# Editing a minibinder against a DUF4145 protein

The target is a DUF4145 domain-containing protein from Flavobacteriales.

Target sequence: MEIITHNEYAENIDKYPDICPHCHKHQIPKYISGLEYYYFGTKKIEAFFQCTNSDCNKGFIAYYYKGVLREISIGTFLEKEFSEIIKTISPQFSIIYNQANSAEQNKLDQITGVGYRKALEFLIKDYAIKNNPSEEQSIKKTPLMQVINKHISDTNIKNVAKRAVWLGNDETHYIRVWEDKDLSFLKQLIDLTIHWIEAEELTKTMMEEMPDNKNVR

Starting binder: PTRLERLQALLAQTKRVTRSARQSRDRSIALRAAYGDMEREYSELIAGFDQVIGHLERIIARLEAEIAQ

Here is the predicted structure of the unmutated complex.
Amino acid sequence: MEIITHNEYAENIDKYPDICPHCHKHQIPKYISGLEYYYFGTKKIEAFFQCTNSDCNKGFIAYYYKGVLREISIGTFLEKEFSEIIKTISPQFSIIYNQANSAEQNKLDQITGVGYRKALEFLIKDYAIKNNPSEEQSIKKTPLMQVINKHISDTNIKNVAKRAVWLGNDETHYIRVWEDKDLSFLKQLIDLTIHWIEAEELTKTMMEEMPDNKNVR
Amino acid sequence: PTRLERLQALLAQTKRVTRSARQSRDRSIALRAAYGDMEREYSELIAGFDQVIGHLERIIARLEAEIAQ
Repeated sequence: MEIITHNEYAENIDKYPDICPHCHKHQIPKYISGLEYYYFGTKKIEAFFQCTNSDCNKGFIAYYYKGVLREISIGTFLEKEFSEIIKTISPQFSIIYNQANSAEQNKLDQITGVGYRKALEFLIKDYAIKNNPSEEQSIKKTPLMQVINKHISDTNIKNVAKRAVWLGNDETHYIRVWEDKDLSFLKQLIDLTIHWIEAEELTKTMMEEMPDNKNVR
Repeated sequence: PTRLERLQALLAQTKRVTRSARQSRDRSIALRAAYGDMEREYSELIAGFDQVIGHLERIIARLEAEIAQ
């Protein structure tokens, strides 16, 4: 198919990109303009498109090598939302988790698992610090498994977090023991850790509001 | 905020967390063949959340009736 570039050249391309990097929906984008150039003797085209979904309308770039669509520009990543409980306990967890999540969406396989492992460390240590404020500096410096053993009292949180750490540490090793039990399982163990923490915190808050357990006023 | 307002906020927060836990359980069921059975742990969590919701609903209803008098 043919496009007319900014320099008024007619260039042949194989196809338009059919998925918007911002809204992630299928559509036929509107061609706006293009630039052609040579890099080490190979013709490259950068074509600017606009998404045609009425709720999106954002622009993005498609990259062509010898007239073949090779990639599109980075758009908007989908983020996982966390409860106010988790965001209050560990604001850094939610940030790091979504950085790992964006790496996953970009197929950066070598660092994605390490990113989730880092997020897990912040979650557990921040929760341990919340429950042991006087130990903050010690907890920050202590290896994560030791923090779980020493500073996480709830058996459900402890057991799930240990499993998540074992799998997450495997993601950082040169030789991986559980290569096929991979990222989805680590993410499920992190989810389960989150939900046990939420259960403990919601229970604490409910008990504080119960009439028969409260101090007067 | 008043005690009633705090309990209503806690109830809303608990309902949101419970919905998230149900979604996580549904995903774990889809992965069961590969990763073992996490469904039991999620079901235990959800049952606990349902108990908290029930307690909060009863307390809130009692306080609302008292205010209406």

All structures and outcomes here come from computed predictions, and no affinity was measured.

## Step 1: R6Q and E41Q

The binder's R6 and E41 formed salt bridges with the target's E209 and R163, respectively. Replacing both with glutamine reduced predicted binding, so the starting design remained the baseline. The variant could not be placed reliably on the target. Glutamine is polar but uncharged, and losing either charge pair may have been costly.

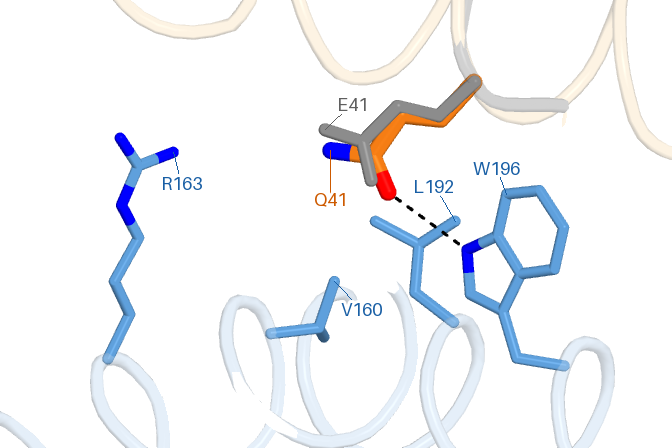
E41Q near the target's R163 and L192, with the old side chain gray, the new one orange and target residues blue. The close-ups each come from a single predicted structure, whose polar contacts are dashed; the text follows the consensus of the predictions, so the two can differ.

## Step 2: R3L and R27K

On the binder's first helix, R3 hydrogen-bonded to the target's E209 backbone and rested against P211, while R27 paired with the target's D191, close to the like-charged K80. The edits were predicted to weaken binding and were dropped. The resulting pose was uncertain. Leucine has no side-chain hydrogen-bond donor, and lysine keeps arginine's charge without its broad bonding group, so either could have contributed.

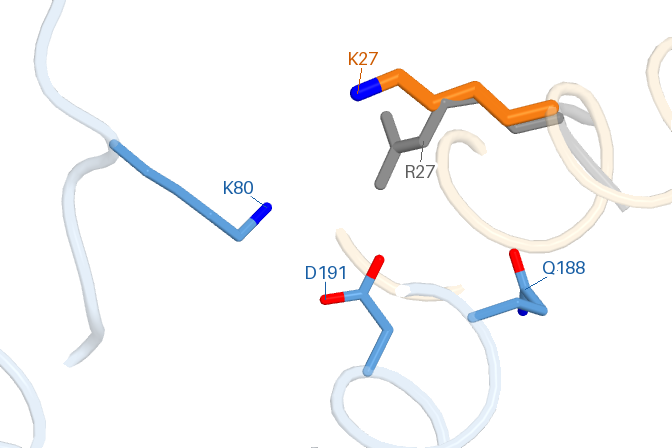
R27K beside the target's K80, Q188 and D191.

## Step 3: R3E and R6H

Both of these binder arginines contacted the target's E209. With the substitutions, predicted binding fell, and the baseline stood. No dependable pose emerged, but trading positive side chains for an acid and a mostly neutral ring plausibly made a poorer match to that glutamate.

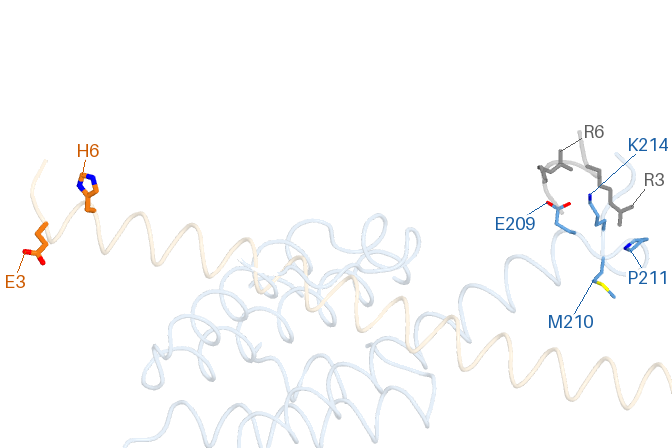
R3E and R6H overlaid on the earlier pose, near the target's E209 and P211.

## Step 4: R6K and E44R

The binder's R6 paired with the target's E209, and E44, on the second helix, lay against the target's W196. Predicted binding was reduced, and neither edit was kept. The new contacts could not be established. Lysine may have been an imperfect substitute for arginine, or the charge reversal at position 44 may have been unfavorable.

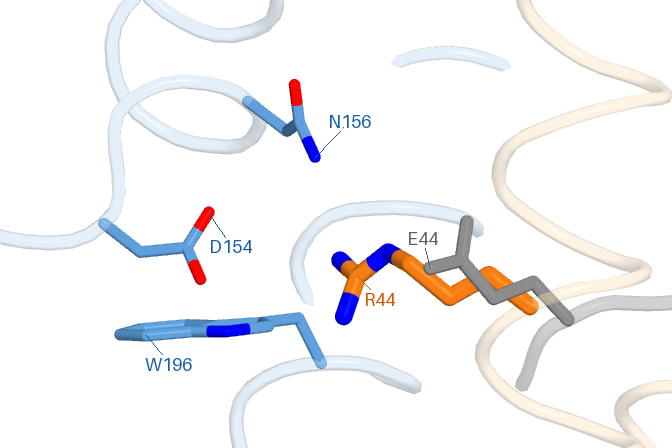
E44R with the target's D154, N156 and W196.

## Step 5: T14M and Y35W

The binder's T14 touched the target's L202. Y35, in the loop between the binder's helices, lay against the target's K181 and F185 and hydrogen-bonded to D182. This pair was predicted to weaken binding and was discarded. Both replacements were larger, so crowding was possible, although the pose was too uncertain to show it.

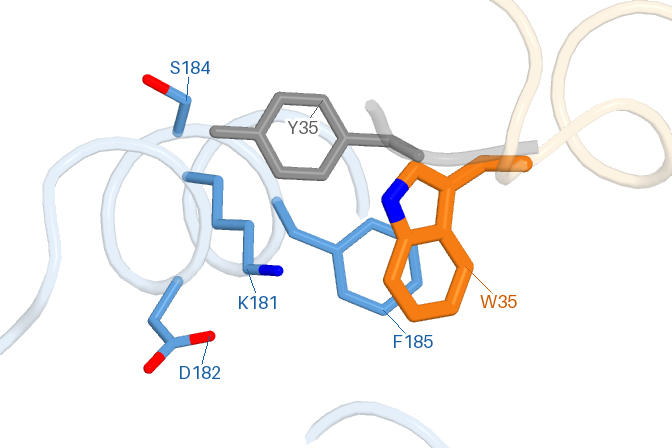
Y35W near the target's K181, D182 and F185.

## Step 6: R3Q and R22Q

The binder's R3 bonded to the target's E209 backbone, whereas R22 had no consistent partner. The double edit lowered predicted binding and was set aside. Without a reliable pose, the contacts offered no explanation.

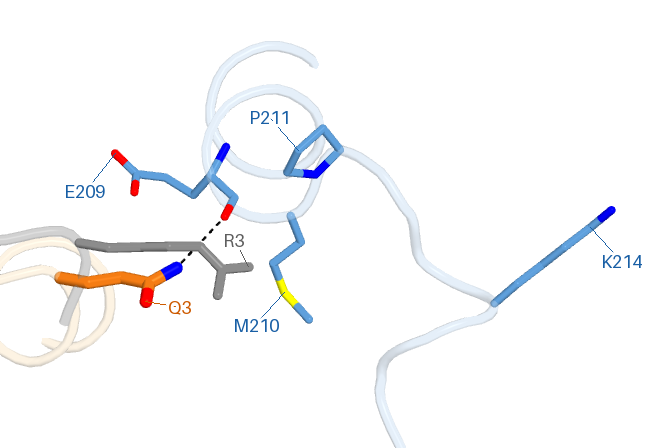
R3Q beside the target's E209, M210 and P211.

## Step 7: M38L and I59V

M38 in the binder's loop sat against the target's F185 and Q188, and I59 on the second helix only grazed M210. Predicted binding was essentially unchanged, and the starting design stayed the baseline. Both swaps preserved nonpolar character, which may explain the tolerance, though this variant also lacked a well-defined pose.

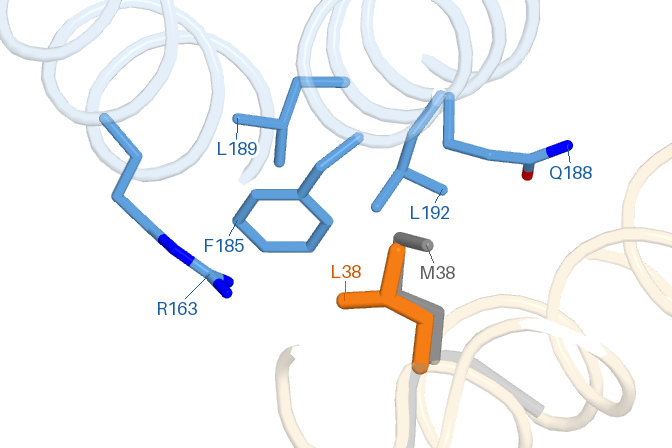
M38L among the target's F185, Q188, L189 and L192.

## Step 8: A21T and F49W

The binder's A21 faced the target's H195, and F49 nestled against the target's E198, A199 and L202. Enlarging both reduced predicted binding, and the edits were dropped. The complex was not modelled with confidence. Either side chain may have been too bulky, and threonine is also less suited to a helix than alanine.

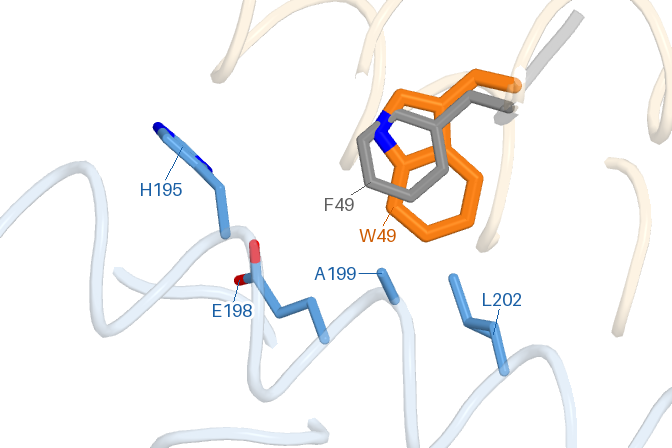
F49W against the target's H195, E198, A199 and L202.

## Step 9: Y35N and Q51R

The binder's Y35 contacted the target's K181, D182 and F185, while Q51 made no lasting contact. Predicted binding improved, and this variant became the baseline.

N35 only brushed the target's F185, and R51 found no regular partner. The hydrogen bonding to the target's Q188 passed from the binder's Y42 to S28. A smaller loop residue may have let this end settle differently, but the contacts did not clearly explain the gain, and neither edit was tested alone.

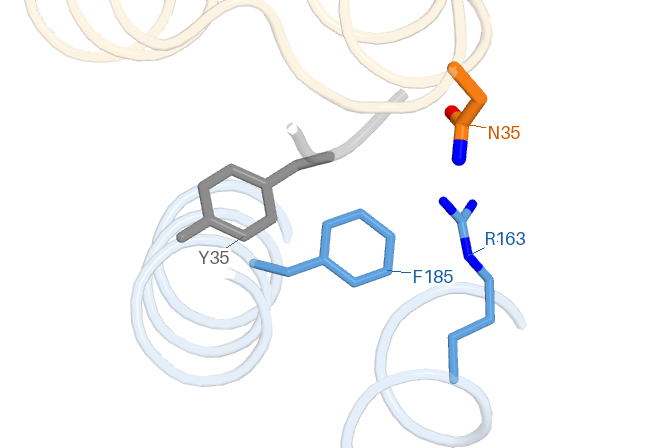
Y35N near the target's R163 and F185, with the old binder overlaid on the new pose.

## Step 10: R3H and R22E

In the new baseline, the binder's R3 still met the target's E209 backbone and P211, and R22 remained without a stable partner. The edits were predicted to weaken binding and were not retained. No trustworthy pose was available to separate the effect of the histidine from that of the charge reversal.

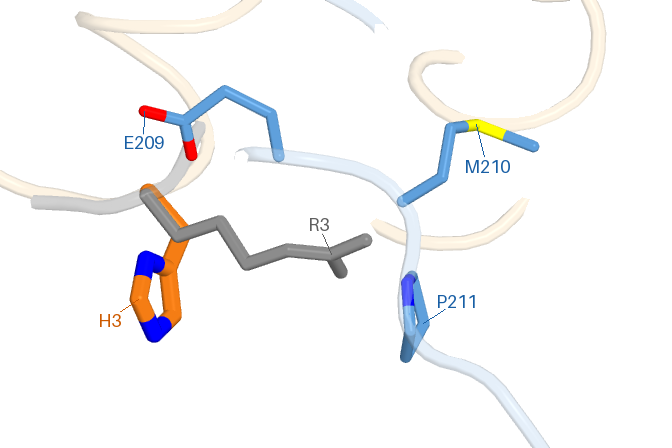
R3H overlaid on the earlier pose, beside the target's E209, M210 and P211.

## Step 11: R3M and F49W

The binder's R3 reached the target's E209 and P211, and F49 covered E198, A199 and L202. Predicted binding dropped sharply, leaving the baseline in place. The variant's position was unresolved. Tryptophan at 49 had now appeared in two unfavorable pairs, suggesting a poor fit, although methionine also gave up R3's capacity to donate hydrogen bonds.

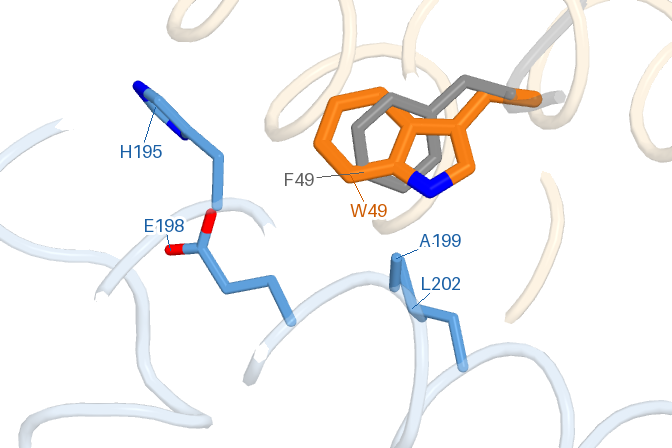
F49W overlaid on the earlier pose, near the target's H195, A199 and L202.

## Step 12: T14N and F49K

From separate helices, the binder's T14 and F49 both touched the target's L202. These substitutions greatly reduced predicted binding and were rejected. No clear pose resulted, but a polar amide and a charged amine were probably poor partners for a leucine surface.

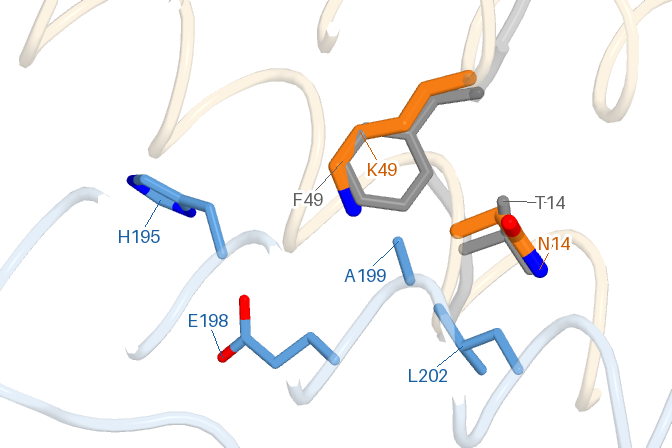
T14N and F49K around the target's E198, A199 and L202.

## Step 13: R3H and Q23E

The binder's R3 contacted the target's E209 backbone and P211, while Q23 had no persistent contact. Together the edits were predicted to strengthen binding greatly, and both entered the baseline.

H3 lay against the target's E209 and hydrogen-bonded to it, while E23 stayed unpaired. The pose shifted: the binder's S20 now bonded to the target's H195, and S24 switched from H195 to D191. On the second helix, F49 moved to the target's D191 and L192, and I59 sat against L202, T203 and M206.

This reseating probably mattered more than any single bond. R3H had accompanied a predicted loss in step 10, so its effect apparently depended on the partner edit, and neither substitution could be credited alone.

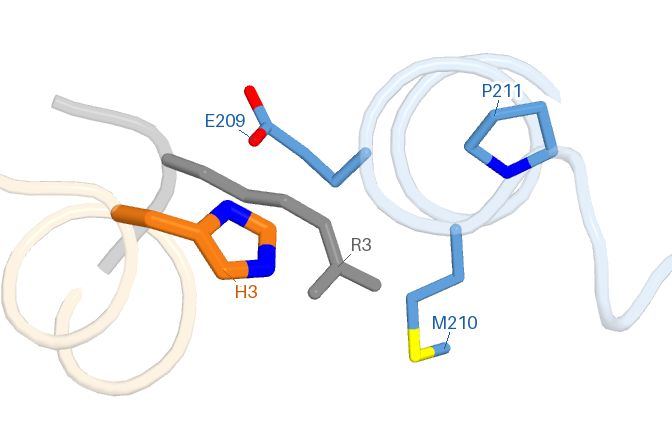
R3H beside the target's E209, M210 and P211.

## Step 14: L10H and R62E

The binder's L10 lay against the target's T205 and M206, and R62 touched M206 and hydrogen-bonded to N213. Predicted binding was much reduced, and the baseline was kept.

H10 preserved the leucine's contacts and added a hydrogen bond to the target's L202 backbone, but E62 lost its hold on the target. The pose shifted, breaking the bonds from the binder's S20 to H195 and S24 to D191. The new bond apparently could not offset these losses, and a polar ring may have suited the partly nonpolar patch less well.

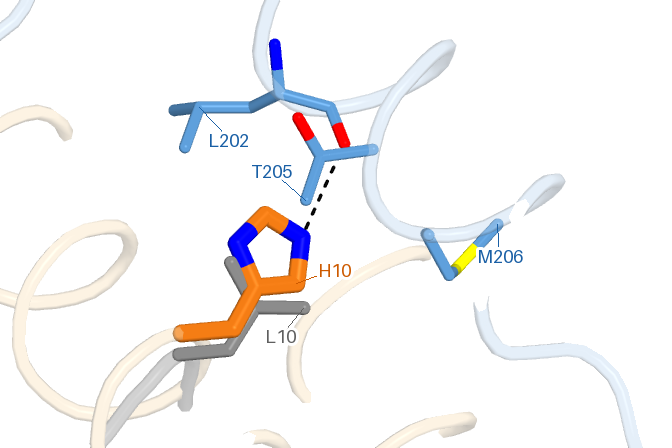
L10H against the target's L202, T205 and M206.

## Step 15: E44K and I59L

The binder's E44 now formed a salt bridge with the target's R163, and I59 fitted against L202, T203 and M206. The edits were predicted to weaken binding substantially and were dropped.

K44 rested on the target's W196 instead, and L59 merely skimmed M210 and P211. The pose moved, again breaking the bonds from S20 to H195 and S24 to D191. Reversing the charge beside R163, changing the branching at position 59, or both may have unseated the second helix.

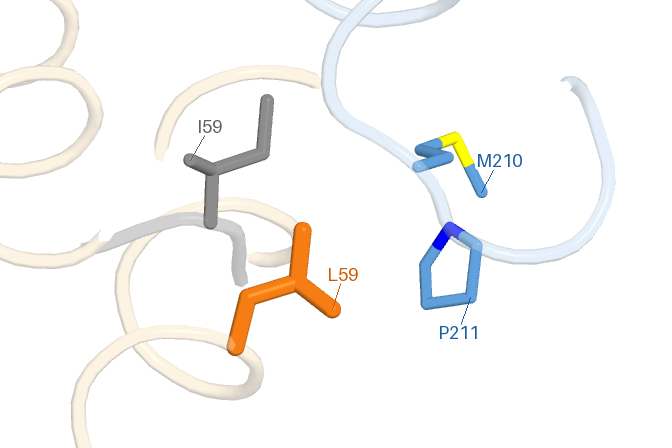
I59L near the target's M210 and P211, with the old binder overlaid on the new pose.

## The final design

The best design came from step 13 and carried R3H, Q23E, Y35N and Q51R. Its interface was confidently modelled, and its predicted binding was greatly improved over the start.

Final binder: PTHLERLQALLAQTKRVTRSARESRDRSIALRAANGDMEREYSELIAGFDRVIGHLERIIARLEAEIAQ

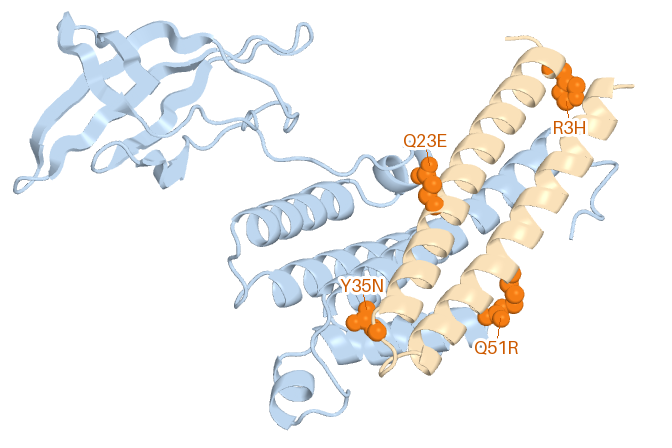
The final complex, with the target pale blue, the binder pale orange and the side chains that differ from the start as orange spheres.

## What the target wants from a binder

The predictions favored two helices covering the target's helical face from F185 to E209. Nonpolar side chains carried much of the interface: the binder's L10, V17 and I59 around the target's L202 and M206, and L45 and F49 around L192.

Matched polar groups completed it. The binder's H3 and R6 met E209, R27 paired with D191, and acidic E44 paired with R163. Serines at 20, 24 and 28 bonded to the target's H195, D191 and Q188, and R62 reached N213.

The predictions disfavored variants that replaced R6 or R22, put a positive charge at 44 or an acid at 62, introduced tryptophan at 35 or 49, or placed lysine at 49. Because every edit came in a pair, these preferences remain inferences for any single position.